Q: How can a small helical binder grip a surface where alanines, larger nonpolar side chains and aromatic rings sit among charged groups and exposed loop backbone? The site belongs to a DUF4065 domain-containing protein from Cytophagales.

The target sequence is: MLGSTQSRKTKELILYIANRLSSKNNYGLTLLNKSLYFIDSISYLKRGKGISNFTYVKQTFGPTPEPRQFLFLRDTMVASGDIEITESEFFGRLQKRFVARREPEVDVFNVEEIIIIDDVLSNIEDFTGAQISEMSHEFPAWKAAADREELPLFTFLLSSKTPTESDIEWAKAAIEECIE

The starting minibinder, 66 residues long, is: MMTNYQLAAELLKFISERLFRAFREGDEEAIEALEKLKMLVNVAFSADDREFLQKLYEKYVERFSR

Here is the predicted structure of the unmutated complex.
């Protein structure tokens, strides 16, 4: 049972997101999955670790929790009554929504974790699943990975910025040092 | 054979693990060196420079993995 504290945080994080976003017409599984990815990635960038225990992989709509891991947790949370899955129509498409059936136990998170969660959610909560998916397609790791290949959180460090001529000249000099 | 993505990912794993340790310890020299290495990986990856990525991988990942 490695990561049992992390597994508990993962469950409560899903409830936190679902509770926060359930009133939004744009909320569905795509927005939930991207919330998880961005929260874990920003947490990793700031602290060297994610908040959840999810592994992420390349999927058509962007970085996504590994399906077997996600579905197992989903089914566990549905069976326990913590979450209900409903369907709704959004711009003519059916989308599944996680509806929180209890309040998250927020004391599993420390203050820094809550700040990260709230900040990420405040920045993305008004995007549609299509919009947030499109934003995630600009991520270099997603572009470069093979279909369903793992996207470890540290690959969030790959830059989307085009190198300047100065960057390239510096890199050419550094190549000579590495060869030496 | 590793892809360019896989080479870059292994290098970033090496960098990030050490960067967070350097931040915790206040090791400013290590932070500067690791930030430079991160820049090299990004430039090599963006340029699709497999030879450079491979040399960095051999120097930093294989050396410390043995």
């Amino acid at each position: 049972m490695l990561g049992s504290t992390q597994s508990r945080k993962t469950k409560e994080l899903i409830l936190y997101i679902a509770n926060r976003l359930s009133s939004k017409n744009n909320y569905g599984l795509t927005l939930l999955n991207k919330s998880l990815y961005f929260i874990d990635s920003i947490s990793y960038l700031k602290r060297g670790k994610g908040i959840s225990n999810f592994t992420y992989v390349k999927q058509t709509f962007g970085p996504t929790p590994e399906p077997r891991q996600f579905l197992f947790l989903r089914d566990t949370m549905v069976a326990s009554g913590d979450i209900e899955i409903t369907e709704s129509e959004f711009f003519g498409r059916l989308q599944k929504r996680f509806v929180a059936r209890r309040e998250p136990e927020v004391d599993v998170f420390n203050v820094e974790e809550i700040i990260i969660i709230d900040d990420v959610l405040s920045n993305i909560e008004d995007f549609t699943g299509a919009q947030i998916s499109e934003m995630s397609h600009e991520f270099p790791a997603w572009k470069a990975a093979a279909d369903r290949e793992e996207l470890p959180l540290f690959t969030f460090l790959l830059s989307s910025k085009t190198p300047t001529e100065s960057d390239i000249e510096w890199a050419k000099a550094a190549i000579e040092e590495c060869i030496e | 054979m590793m892809t360019n993505y896989q080479l870059a990912a292994e290098l970033l794993k090496f960098i990030s693990e050490r960067l967070f340790r350097a931040f915790r310890e206040g090791d400013e020299e290590a932070i500067e060196a690791l930030e430079k290495l991160k820049m090299l990986v990004n430039v090599a990856f963006s340029a699709d420079d497999r030879e450079f990525l491979q040399k960095l991988y051999e120097k930093y990942v294989e050396r410390f993995s043995r």

A: It has to cover the greasy patches with side chains that fit, while leaving polar groups access to water or a hydrogen-bond partner. All structures and binding effects here are computed, and only experiments could confirm them. Each round makes a replacement in the parent sequence, meaning the best design so far.

Q: Can L12F, in the binder's first helix, be regarded as beneficial for engaging the target?

A: No, it is predicted to be detrimental. Leucine rests against the target's L157 and L158, and phenylalanine meets the same partners. The larger, flatter ring finds nothing new and may fit that patch less comfortably. L12 stays.

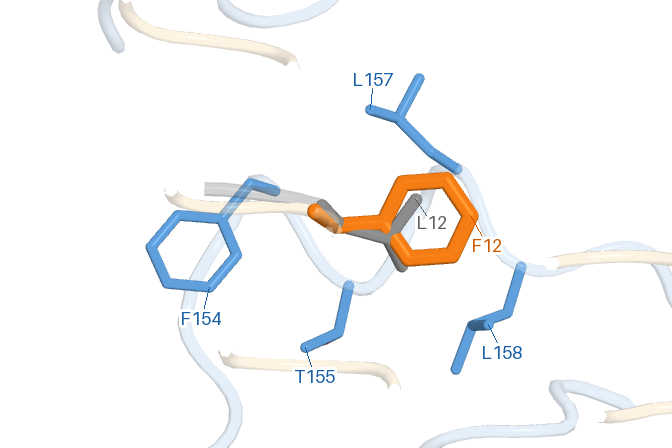
L12F beside target F154, T155, L157 and L158, with the old side chain gray, the new one orange and target residues blue. In every panel, a dashed line is a polar contact in that particular model; the description keeps to bonds found in a majority of the models.

Q: Is it true that Y5N, in the same helix, would leave binding unaffected?

A: No, predicted binding drops sharply. The binder's Y5 lies against target A141, A144, A145, E149 and T155 and hydrogen-bonds to the backbone of E150. With asparagine, no reliable bound arrangement emerges. Presumably this short amide can neither cover the alanines nor reach as far as the tyrosine hydroxyl. The parent sequence stands.

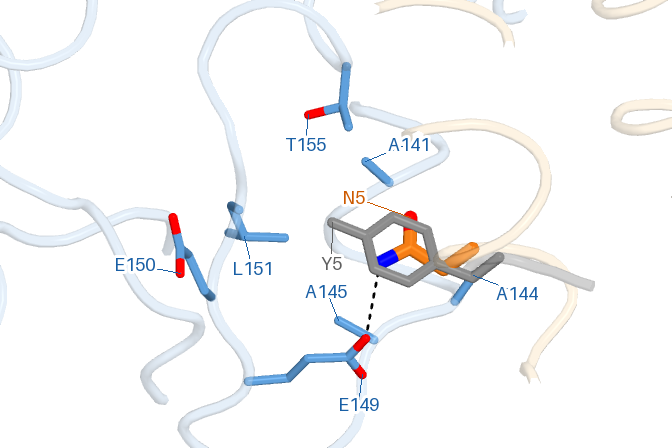
Y5N among target A141, A144, A145, E149, E150 and T155.

Q: Is the Y5H variant an upgrade or a downgrade?

A: A large downgrade, by the predictions. The binder's placement becomes uncertain, so histidine's contacts cannot be described. Its ring is smaller and more polar than tyrosine's, which suggests that aromatic character alone is insufficient here. Y5 is kept.

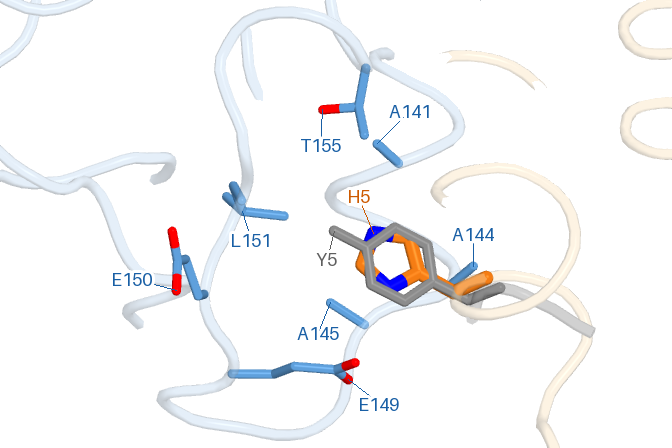
Y5H with target A141, A144, A145, E150 and L151.

Q: Does Y5R gain or lose affinity compared with the parent sequence?

A: It loses a great deal of predicted affinity, again without a trustworthy complex. Arginine has length and hydrogen-bond donors, but its charged tip is probably ill suited to the alanine-lined surface that tyrosine covers. It is discarded.

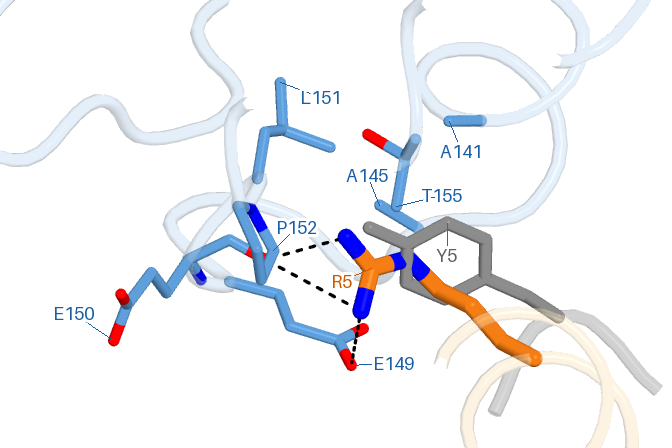
Y5R near target A141, A145, E149, E150, P152 and T155.

Q: Say Q6S goes into the binder, one position along. Gain, loss, or no real change in binding?

A: A predicted loss. Glutamine hydrogen-bonds to the target's E149, whereas serine only grazes it, apparently too short to bridge the gap. Elsewhere, binder K59 gains a hydrogen bond to the backbone of target C178, but the variant still falls behind. Q6 remains.

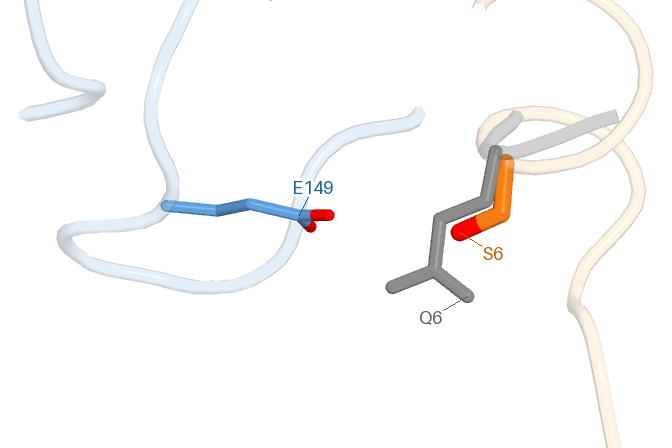
Q6S next to target E149.

Q: Can A47I, in the second helix, be considered beneficial?

A: Yes, it is computed to be beneficial. Alanine has no lasting contact with the target, while isoleucine reaches the target's I168, plausibly burying more nonpolar surface. Binder K59 also settles against target C178 and hydrogen-bonds to its backbone. That bond appears with Q6S too, so it does not guarantee improvement. A47I enters the parent sequence.

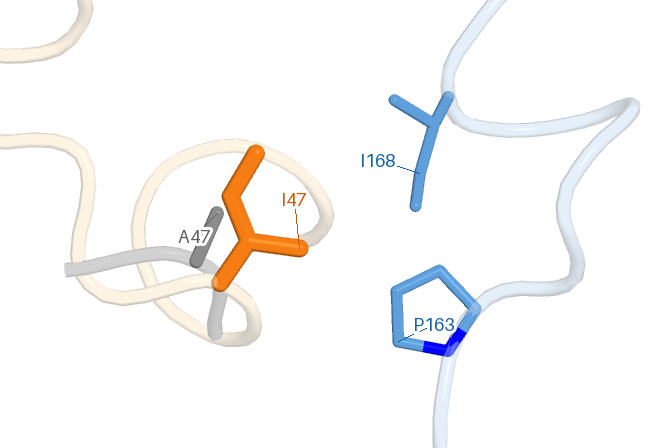
A47I with target P163 and I168.

Q: Would Y5L leave binding to the target unaffected?

A: No, binding is expected to drop. Leucine still covers target A141, A144 and A145, but gives up E149, T155 and the bond to the E150 backbone. Other contacts shift, including the loss of binder Q6's bond to target E149. The setback is milder than with the polar replacements, suggesting that nonpolar bulk does part of tyrosine's job and its reach and hydroxyl add more. Tyrosine stays.

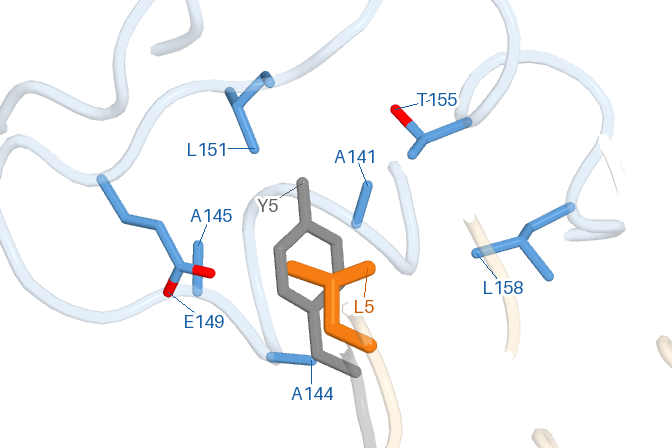
Y5L among target A141, A144, A145, E149 and T155.

Q: For binding, is S46A in the second helix an upgrade or a downgrade?

A: Neither; it is modelled as a sideways move. Both small side chains sit against the target's P163, so the serine hydroxyl seems dispensable. Binder M39 picks up target D167, while binder K59 stops leaning on target C178. The parent sequence keeps S46.

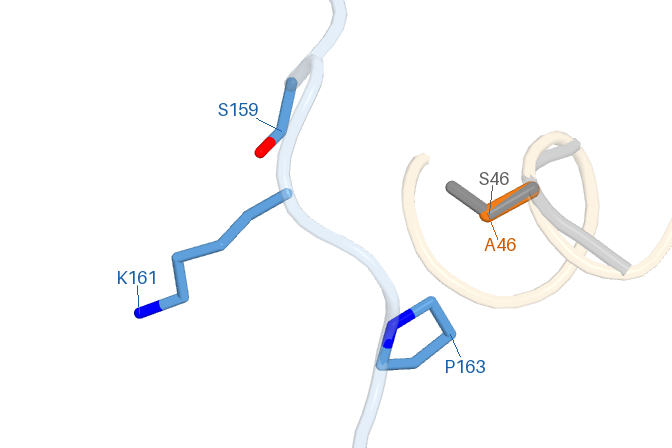
S46A beside target S159, K161 and P163.

Q: Explain whether K55Q, in the third helix, gains or loses affinity.

A: Neither; predicted affinity is conserved. Lysine lies along the target's I175 and I179, probably using its hydrocarbon stem, and glutamine retains only I175. Neither the positive charge nor the I179 contact appears to matter much. K55 is retained.

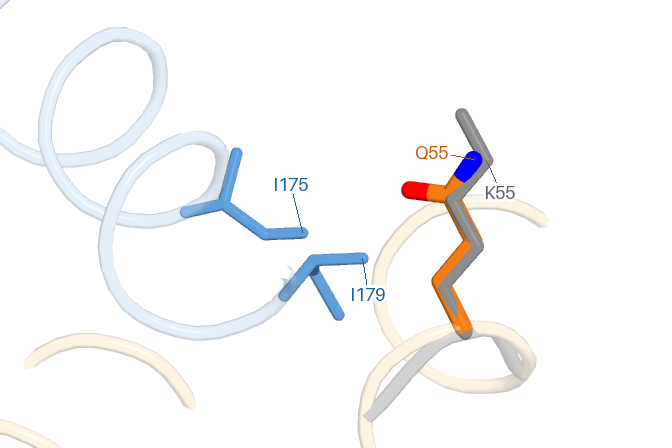
K55Q with target I175 and I179.

Q: Suppose the replacement is K55R. Gain, loss, or no real change?

A: No real change in computed binding. Arginine keeps the charge and touches target I175 and I179, just as lysine does. Together with the glutamine result, this points to a position tolerant of long polar side chains. The parent sequence is unchanged.

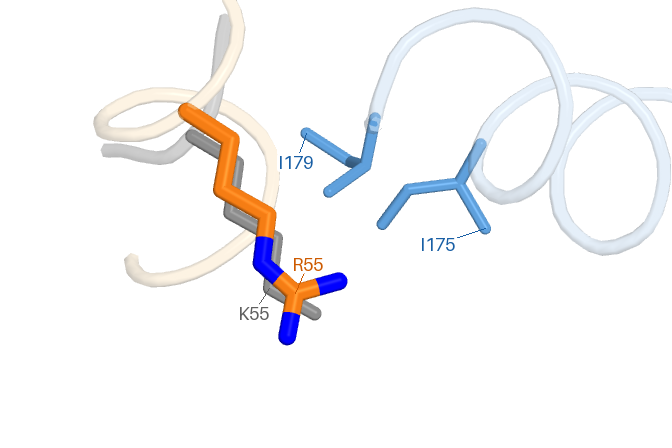
K55R alongside target I175 and I179.

Q: Can A9W, in the first helix, be regarded as beneficial?

A: No, it is predicted to be strongly detrimental. Alanine just brushes the target's F154 and T155. Tryptophan presses against target E150, P152 and F154, and binder Q6 loses its hydrogen bond to target E149. The bulky ring may wedge apart surfaces that otherwise fit closely, so added contact need not mean a better interface. A9 stays.

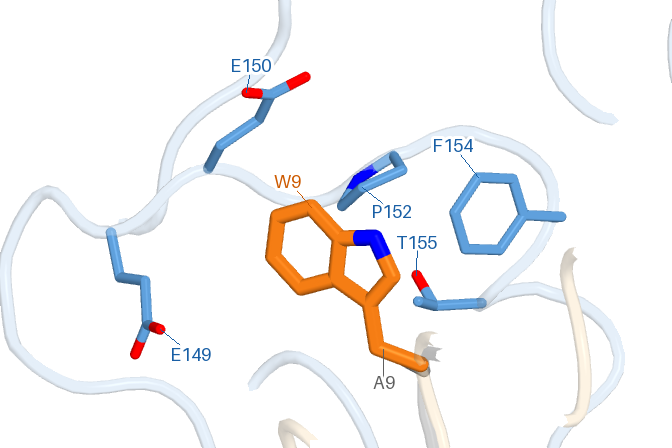
A9W near target E149, E150, P152, F154 and T155.

Q: Is it true that N42M, in the second helix, would make no difference to binding?

A: No, modelled binding falls. Asparagine lies against target L158 and S159 and hydrogen-bonds to the backbone of L157 and S159. Methionine lacks the amide for those bonds and contacts target K161 instead, while the binder's third helix loses some contact with target A171, I175 and C178. This loop backbone seems to need a polar partner, and N42 is kept.

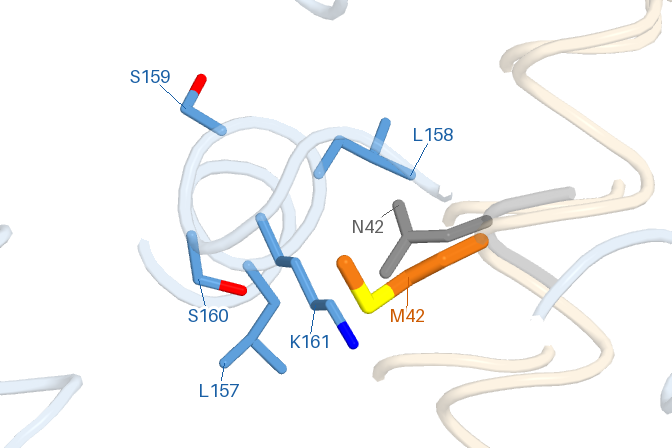
N42M along target L157, L158, S159, S160 and K161.

Q: Is K38I, also in the second helix, an upgrade or a downgrade?

A: A predicted upgrade. Neither lysine nor isoleucine touches the target consistently, and binder K36 even loses its contact with target W170, so the contacts do not explain the gain. An effect on the binder's own fold is possible but speculative. K38I is carried forward with A47I.

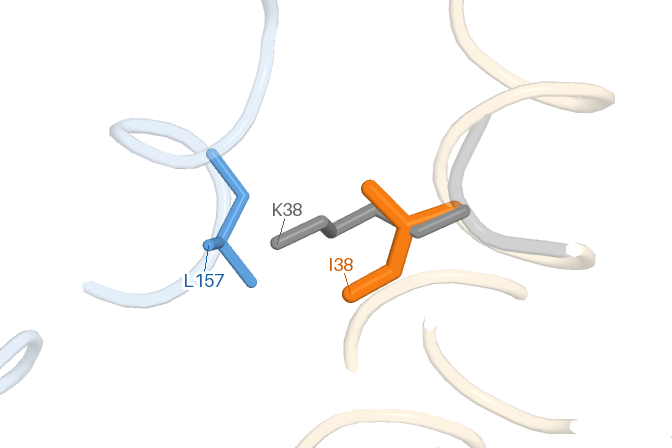
K38I shown with target L157.

Q: Does V43I, further along that helix, gain or lose affinity against this parent sequence?

A: Neither; affinity is expected to hold steady. Valine already meets the target's I168 and A171, and isoleucine extends to P163, D167 and W170 as well. There appears to be room for the extra carbon but little reward for it. V43 remains.

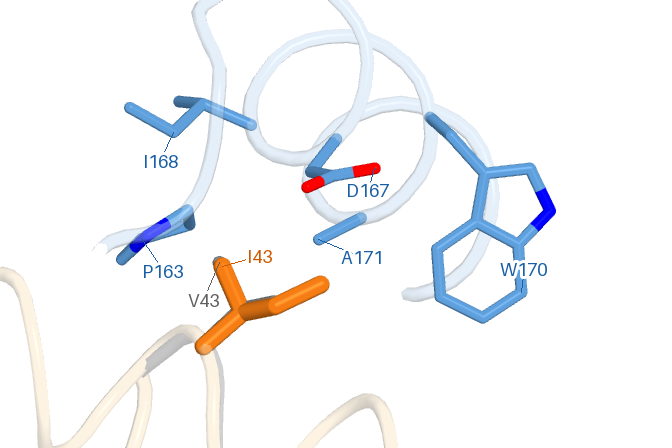
V43I among target P163, D167, I168, W170 and A171.

Q: Say F23R is engineered into the first helix. Gain, loss, or no real change in binding?

A: A computed gain. Phenylalanine has no stable target contact, and arginine only skims the target's L45, which hardly explains the result. A charged side chain may simply suit this edge of the interface better than an unused hydrophobic ring. F23R is adopted.

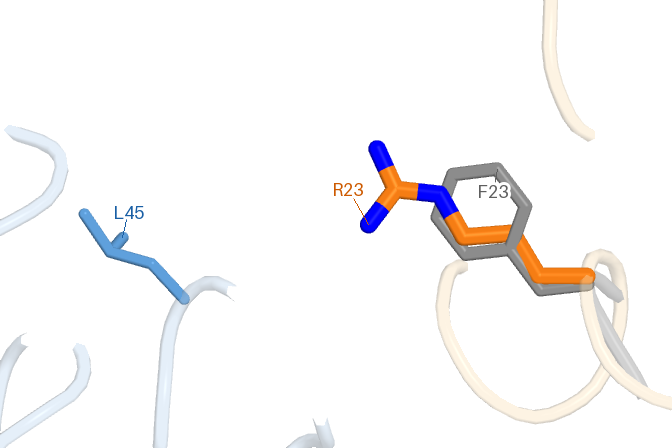
F23R near target L45.

Q: Which design comes out best overall?

A: The one combining F23R, K38I and A47I. It is predicted to bind far better than the starting design, with a confidently modelled interface.

Its sequence is: MMTNYQLAAELLKFISERLFRARREGDEEAIEALEKLIMLVNVAFSIDDREFLQKLYEKYVERFSR

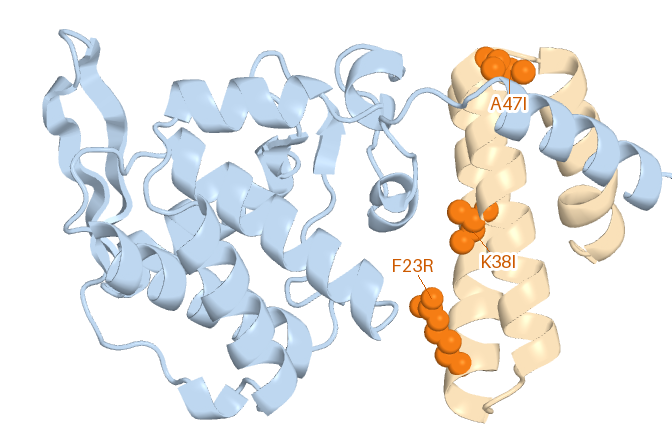
The whole final complex, with the target pale blue, the binder pale orange and the changed side chains R23, I38 and I47 as orange spheres.

Q: What does this target want from a binder?

A: The predictions favor tyrosine at binder position 5, covering the target's alanine patch and bonding to the E150 backbone. They also favor amides at binder positions 6 and 42: glutamine to reach target E149, and asparagine for the backbone of target L157 and S159. Leucine suits binder position 12, and isoleucine at 47 extends the nonpolar contact to target I168.

Binder S16 and F20 meet target Y44, binder M39 and L40 cover target W170, and binder F45 and F52 add aromatic contacts, though none of these is tested by replacement. Binder positions 43, 46 and 55 tolerate the modest changes tried, while I38 and R23 are favored for unclear reasons.

The predictions argue against trading away the binder's Y5, especially for asparagine, histidine or arginine, against shortening Q6 or making N42 nonpolar, and against bulky rings at positions 9 and 12.